The starting design is a helical minibinder of 64 residues that rests its third and fourth helices against strands and loops of its target, an MmcQ/YjbR family DNA-binding protein from Actinomycetota.

Target: MDDQSTSMRTVAQVGAYALTLPGGYLTYPFDSTTAAYKVAGKIFVLASDAGTTVSLKCDPYWGRTLRHEHPSITPGYHLNKQHWITVDLTLGFAAGGPSALSDDLVADLVDQSHTLVVAGLSRRARAALGARPDPGTAPHPTG

Starting design: MLEEIKKELKEILEEIKKTGKVDKERLLSVLESEEDMYDLIKTSKNPKEIESMIEWYLEKRFGQ

Structure prediction before any mutation:
């Protein structure tokens, strides 16, 4: 992926991309610096604003393959290790040869996380998402 | 209350450290009003994984 496409080398860049996906919105549910990018109330990207890693939901089989091929991809840090991966963007883009991350790969991983989370939603939540309430989605008001 | 959730999580954490086992029903009951953490932790089965998740959550949510 090149200059006319989205750069995916920093937490901020990955977060910006996450916000372009259908129904994507940003919250800080744990503290003021832990960014949780959500769709329909469910996290699909978790990151520290000051960090170099993003954590993503991932198919367990693909996650195993990715971790085998990319030292910068590890089991989800403080997350379910079977269903989540953690991607160190600094290490991954600095890697040489076939172990290096690319903008396309990181974007694909964010896309997959979003797809997996959406697939786990109720039929009603998925239908509401298809009706396009992006970016008018408010943060969750307390009920 | 958040203070009660913090207290309960610290107790659960200490039990995991002492016994190597997790009372998952108690943990999820404690987290039922903390939907984000509930969702992240509910599919985890490994006691060390859950211990790490609780420690992270206490630090982030409560400064512990």
């Amino acid at each position: 992926m090149d200059d006319q496409s989205t750069s995916m080398r920093t937490v901020a860049q990955v977060g910006a991309y996450a916000l372009t996906l259908p129904g994507g919105y940003l919250t800080y549910p744990f503290d003021s610096t832990t960014a949780a990018y959500k769709v329909a109330g469910k996290i699909f990207v978790l990151a520290s604003d000051a960090g170099t890693t993003v954590s993503l939901k991932c198919d367990p089989y693909w996650g195993r393959t990715l971790r085998h091929e990319h030292p910068s991809i590890t089991p989800g840090y403080h997350l379910n290790k079977q269903h989540w991966i953690t991607v160190d963007l600094t290490l991954g883009f600095a890697a040489g040869g076939p172990s290096a991350l690319s903008d396309d790969l990181v974007a694909d991983l964010v896309d997959q996380s979003h797809t997996l989370v959406v697939a786990g939603l109720s039929r009603r939540a998925r239908a509401a998402l298809g009706a396009r309430p992006d970016p008018g989605t408010a943060p969750h008001p307390t009920g | 209350m958040l203070e009660e959730i913090k207290k309960e999580l610290k107790e659960i954490l200490e039990e995991i450290k002492k016994t190597g086992k997790v009372d998952k029903e108690r943990l999820l009951s404690v987290l039922e009003s903390e939907e984000d953490m509930y969702d992240l932790i509910k599919t985890s089965k490994n006691p060390k994984e859950i211990e790490s998740m609780i420690e992270w959550y206490l630090e982030k949510r409560f400064g512990q």

All structures and outcomes here are computed, and none is confirmed by experiment.

The binder's Leu40 sits among the target's Phe30, Ile43, Leu79 and Trp84, while its fourth helix spans from target Phe30 to the loop of His78 to Lys81. Binder Asp36, Asp39 and Lys60 form salt bridges with target Lys38, Lys42 and Asp31, respectively. Each variant changes the current lead, the best binder so far.

Does leucine in place of Met53, with arginine in place of Lys60, improve predicted binding, or is it a liability? Both sit on the fourth helix, Met53 against target His78 and Leu79, Lys60 against target Phe30 and Asp31.

Result: It's a large liability, leaving no reliable binding pose. Branched leucine or bulkier arginine may fit poorly, but their effects cannot be separated.

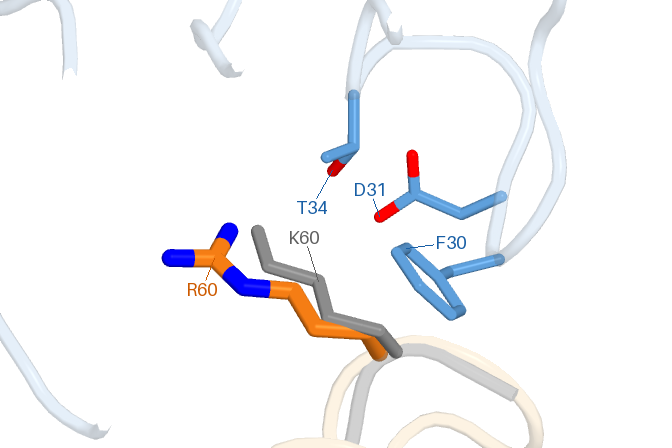
Arginine (orange) in place of Lys60 (gray), with target Phe30, Asp31 and Thr34 (blue). Throughout, dashed lines are the polar contacts of just the one model drawn; a bond that most other predictions lack is treated as absent in the text.

Does the variant with phenylalanine in place of Met37 and aspartate in place of Asn46 improve predicted binding? Met37, on the third helix, touches target Phe30; loop residue Asn46 has no steady contact.

Result: Yes, an improvement, and both changes carry forward. Phe37 only grazes target Phe30 and Asp46 finds no partner, so the contacts don't explain the gain.

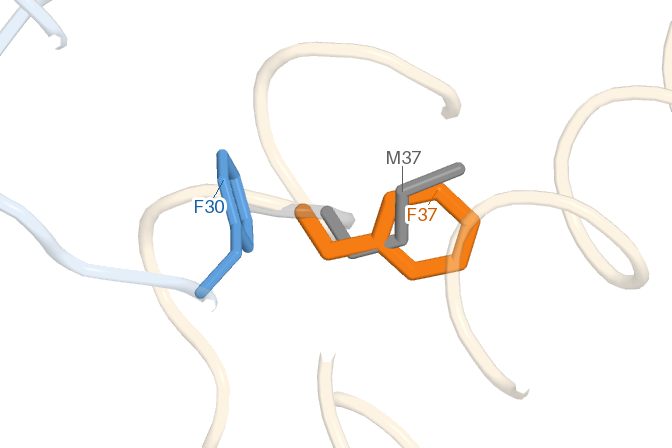
Phenylalanine in place of Met37, with target Phe30.

If you tried threonine in place of Lys42 and glutamine in place of Met53, what would you anticipate? Binder Lys42 lies near the target's own, likewise positive, Lys42; Met53 leans on target His78 and Leu79.

Result: A steep predicted decline, with no convincing placement. A polar amide probably substitutes poorly for methionine against the target's nonpolar leucine.

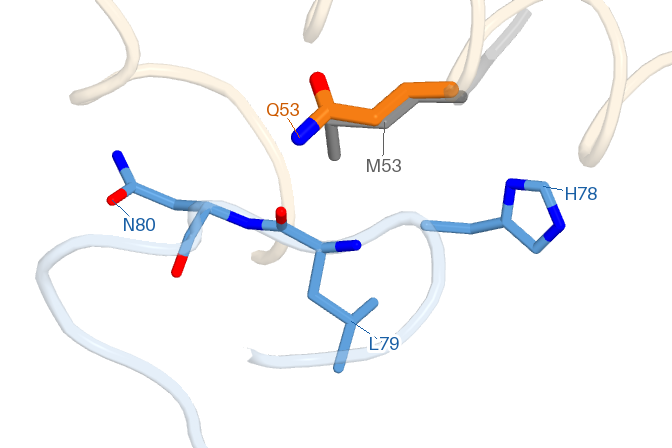
Glutamine in place of Met53, with target His78, Leu79 and Asn80.

Does alanine in place of Asp39, with threonine in place of Arg61, help or hurt predicted binding? Asp39 pairs with target Lys42, and Arg61 lies against target Phe30.

Result: It hurts greatly, and the pose becomes uncertain. Alanine cannot form the salt bridge and threonine has less reach; either could be responsible.

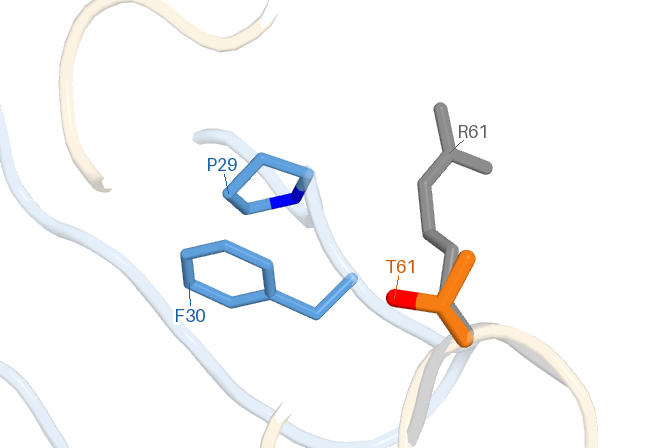
Threonine in place of Arg61, overlaid on the lead's pose, with target Pro29 and Phe30.

Is the variant with histidine in place of Phe37 and tryptophan in place of Lys60 an improvement? In the current lead, Phe37 brushes target Phe30 and Lys60 pairs with target Asp31.

Result: No, a large predicted regression, without a dependable pose. Trading a salt bridge for a bulky neutral ring is a plausible cause, though histidine may contribute.

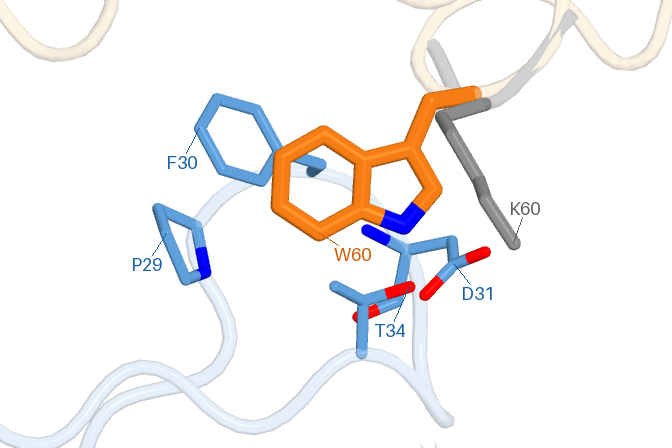
Tryptophan in place of Lys60, overlaid on the lead's pose, with target Phe30 and Asp31.

What would you anticipate from leucine in place of Phe37 and methionine in place of Leu40? Phe37 skims target Phe30, while Leu40 nestles among target Phe30, Ile43, Leu79 and Trp84.

Result: A sharp decline in predicted binding. Leu37 still skims its neighbour, but Met40 retains only target Leu79. Although binder Asp36 gains contact with target Ile43, flexible methionine appears to fill this hydrophobic patch poorly.

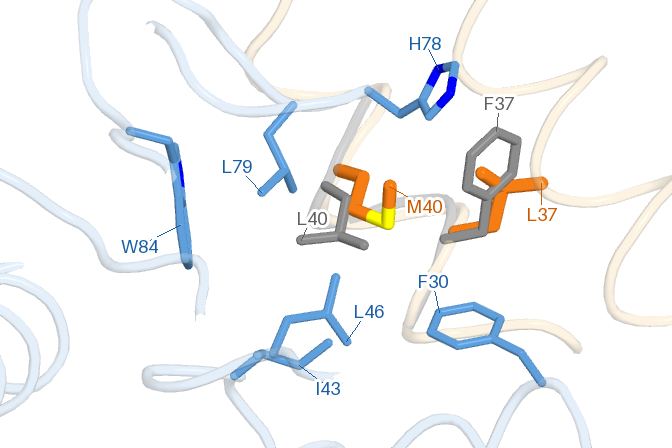
Methionine in place of Leu40 and leucine in place of Phe37, with target Phe30, Ile43, Leu79 and Trp84.

Does glutamine in place of Glu35, with arginine in place of Met53, improve predicted binding, or is it a liability? Glu35, on the third helix, has no lasting contact; Met53 covers target His78 and Leu79.

Result: It's a serious liability, and no clear pose emerges. The likelier cause is a charge placed where nonpolar methionine sat.

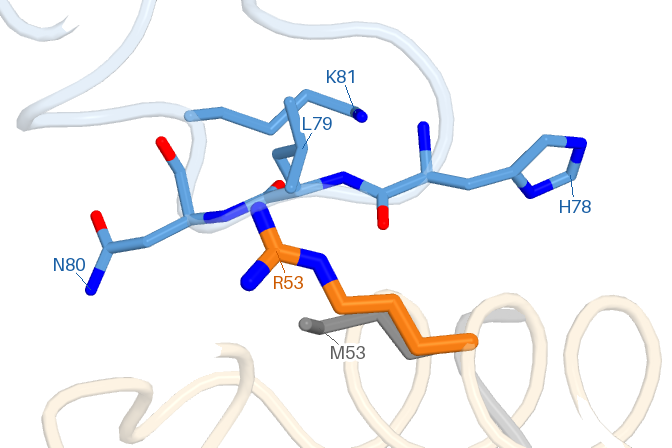
Arginine in place of Met53, overlaid on the lead's pose, with target His78 through Lys81.

Does the variant with valine in place of Leu40 and glutamine in place of Ser44 represent an improvement? Leu40 fills the target's hydrophobic patch, and loop residue Ser44 just reaches target Asn80.

Result: No, a large predicted regression, with the binder's position unresolved. Valine may be too short for the patch, or glutamine may crowd the loop.

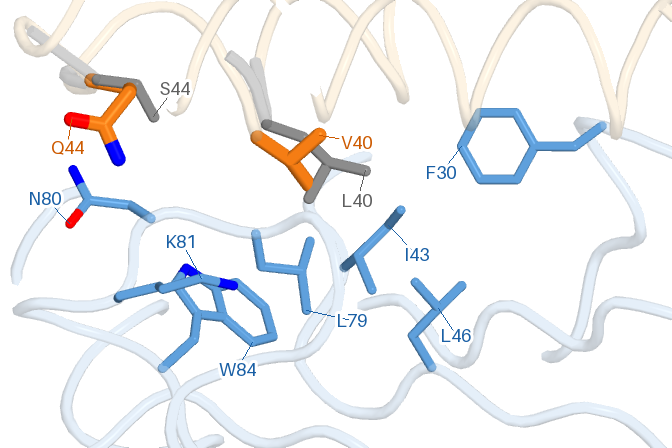
Valine in place of Leu40 and glutamine in place of Ser44, with target Phe30, Ile43, Leu79, Asn80 and Trp84.

If you tried lysine in place of Ser29 and threonine in place of Lys42, what would you expect? Ser29, on the second helix, makes no steady contact; binder Lys42 sits near target Lys42.

Result: Essentially no change in predicted binding, so the lead stays. Neither new residue engages the target, and removing the like charge seems to offer little. Since Thr42 is tolerated here, Gln53 probably caused the decline when those two came together.

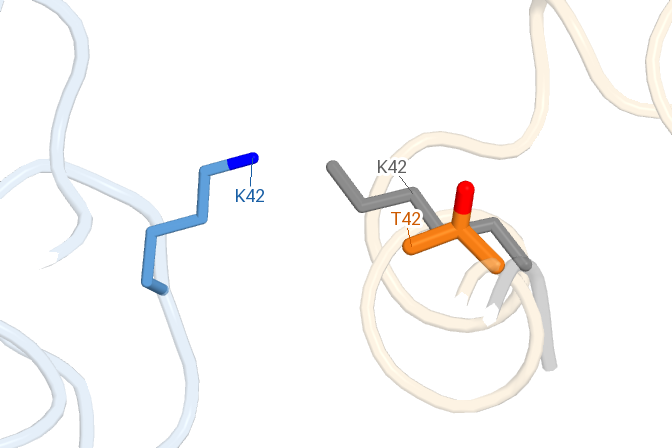
Threonine in place of binder Lys42, with target Lys42.

Does aspartate in place of Glu35, with leucine in place of Glu49, improve predicted binding or weaken it? Glu35 has no regular target partner. Glu49, on the fourth helix, touches target Asn80 and Lys81 and hydrogen-bonds to the latter's backbone.

Result: It weakens it severely, leaving no trustworthy pose. Leucine's side chain cannot hydrogen-bond, which may explain the loss.

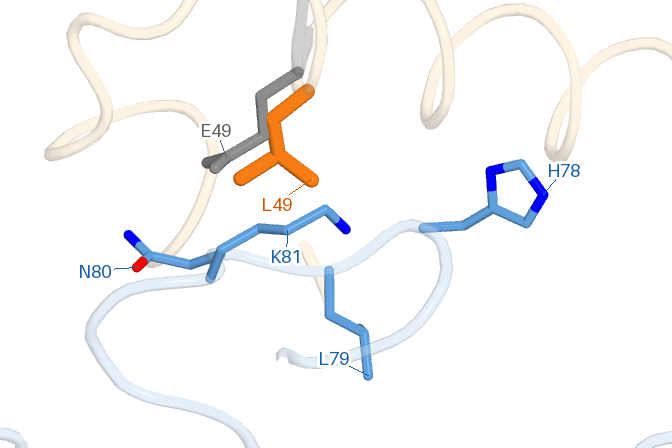
Leucine in place of Glu49, overlaid on the lead's pose, with target His78 through Lys81.

Is the variant with aspartate in place of Glu35 and asparagine in place of Glu49 an improvement? Again, only Glu49 contacts the target, at Asn80 and Lys81.

Result: No, a large predicted regression, with an unsettled pose. Asparagine is polar but shorter and uncharged, suggesting that reach or charge matters. Both Glu49 variants include Asp35, however, which could itself weaken the helix.

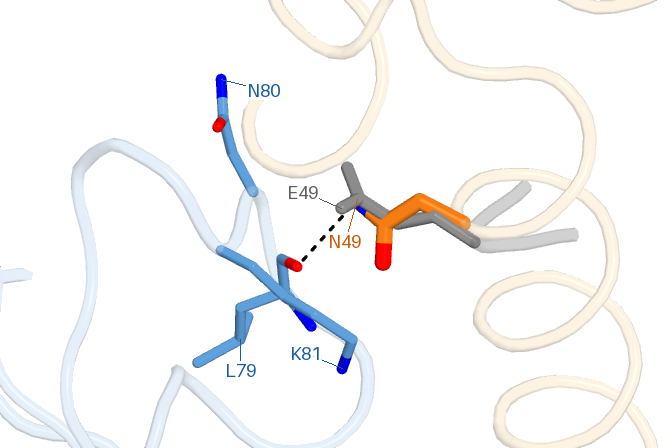
Asparagine in place of Glu49, with target Leu79, Asn80 and Lys81.

What would you anticipate from valine in place of Glu32 and glutamate in place of Ser52? Glu32, on the second helix, lacks steady contact; Ser52, on the fourth, hydrogen-bonds with target His78.

Result: A steep predicted decline, and the binder cannot be placed reliably. Glutamate is probably too long to preserve serine's close hydrogen bonding.

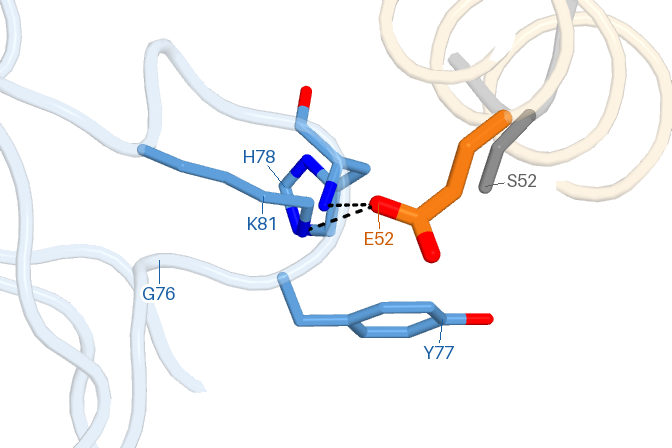
Glutamate in place of Ser52, with target Gly76, Tyr77, His78 and Lys81.

Does leucine in place of Phe37, with aspartate in place of Thr43, improve predicted binding, or is it a liability? Phe37 grazes target Phe30; loop residue Thr43 makes backbone and side-chain hydrogen bonds with target Asn80.

Result: It improves predicted binding, and both changes are kept. Leu37 touches just as lightly, and Asp43 retains only the backbone bond. Target Lys42 no longer lies near binder Lys42 but loses its packing with binder Asp39, so the contacts offer no clear explanation. Leu37's acceptance does point to Met40 as the problem in their earlier pairing.

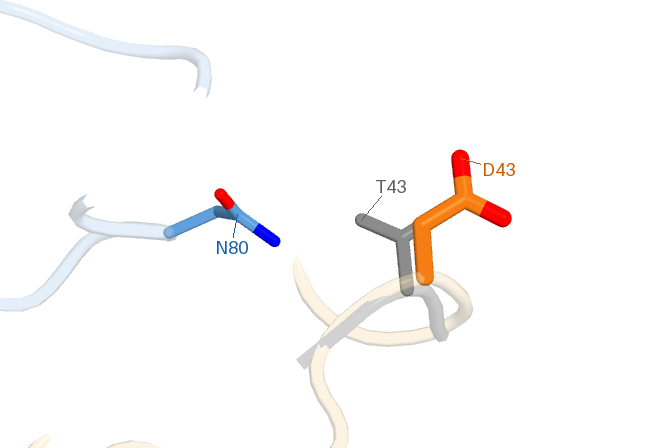
Aspartate in place of Thr43, with target Asn80.

Does the variant with leucine in place of Met53 and serine in place of Lys60 represent an improvement? Met53 meets target His78 and Leu79, and Lys60 bridges to target Asp31.

Result: No, a large predicted regression, with no credible pose. Serine cannot supply the salt bridge, but Leu53 also fared badly alongside positively charged Arg60, so leucine's shape is suspect too.

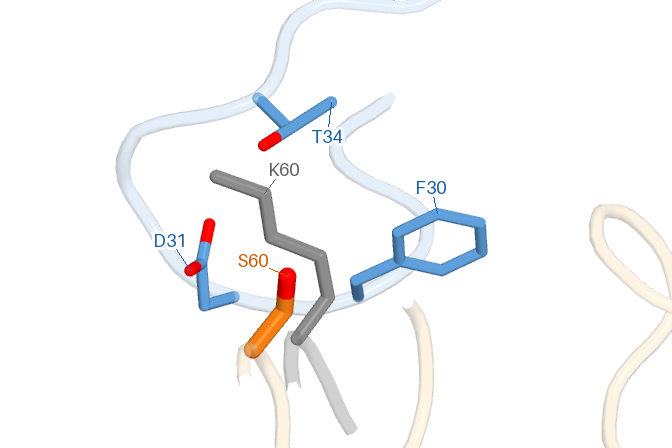
Serine in place of Lys60, with target Phe30, Asp31 and Thr34.

If you tried phenylalanine in place of Leu40 and asparagine in place of Asp43, what would you anticipate? Leu40 occupies the target's hydrophobic patch; Asp43 has a backbone hydrogen bond with target Asn80.

Result: A large decline in predicted binding. Asn43 keeps that bond, but Phe40 misses target Phe30 while touching the rest of the patch, and binder Met53 loses target His78. The larger ring may shift the helices, though the lost charge could also matter.

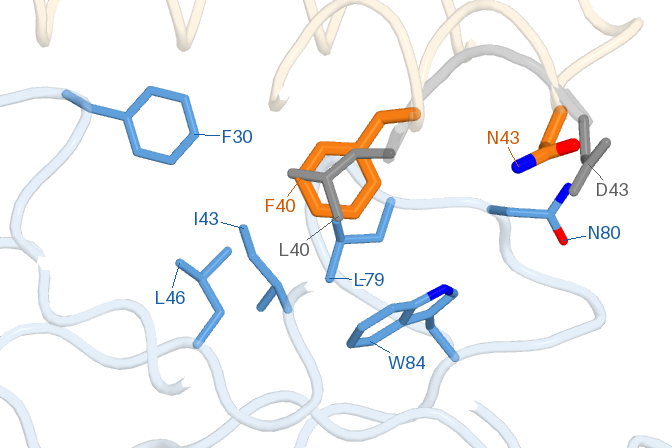
Phenylalanine in place of Leu40 and asparagine in place of Asp43, with target Phe30, Ile43, Leu79, Asn80 and Trp84.

Does serine in place of Met1, with lysine in place of Arg61, help or hurt predicted binding? Met1, at the chain's start, has no steady contact; Arg61 rests on target Phe30.

Result: It helps, and this variant becomes the current lead. Lys61 stays against target Phe30 and adds a hydrogen bond to the backbone of target Pro29. That bond is the likely benefit, since Ser1 has no target partner, though neither change is tested alone.

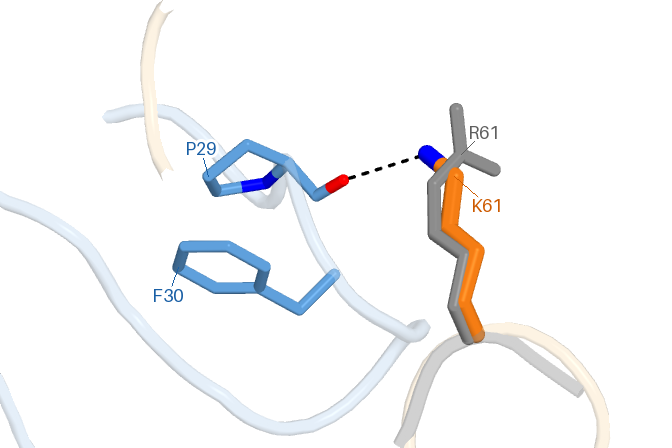
Lysine in place of Arg61, with target Pro29 and Phe30.

Is the variant with isoleucine in place of Asp36 and leucine in place of Met53 an improvement? Asp36 touches target Pro29 and Phe30 and pairs with target Lys38; Met53 lies on target His78 and Leu79.

Result: No, a large predicted regression, leaving the pose in doubt. Isoleucine cannot balance the target's lysine, and Leu53 may also be costly.

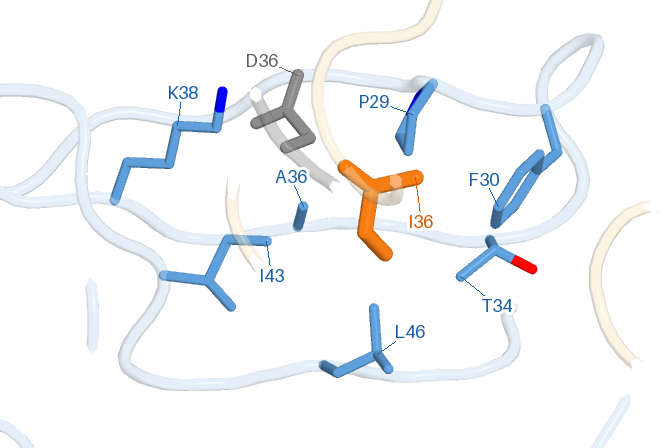
Isoleucine in place of Asp36, with target Pro29, Phe30 and Lys38.

The best design overall carries Ser1, Leu37, Asp43, Asp46 and Lys61, and is predicted to bind far better than the start, with a confidently modelled interface.

Final design: SLEEIKKELKEILEEIKKTGKVDKERLLSVLESEEDLYDLIKDSKDPKEIESMIEWYLEKKFGQ

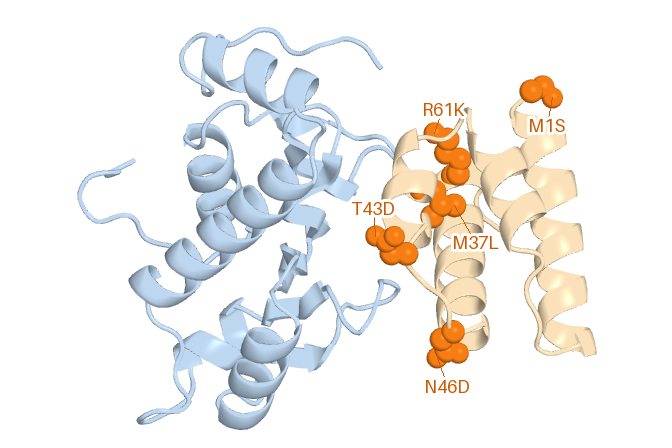
The final complex, target pale blue and binder pale orange, with side chains that differ from the start as orange spheres.

What does this target want from a binder? The predictions favor leucine at binder position 40, against target Phe30, Ile43, Leu79 and Trp84, and methionine at 53, against target His78 and Leu79. The binder's aromatic Trp56 and Tyr57 also cover target Phe30, although neither is varied.

Around this core, they favor acidic residues at 36 and 39 for target Lys38 and Lys42, lysine at 60 for target Asp31, and lysine at 61 for the backbone of target Pro29. Hydrogen bonds run from binder Ser52 to target His78, from binder Glu49 to target Lys81, and from binder Asp43 and Ser44 to target Asn80.

The predictions disfavor reshaping the binder's Leu40, putting branched, polar or charged residues at 53, enlarging Ser52, shortening Glu49 or removing salt bridges. Because every variant changes two residues, each single-position preference remains an inference.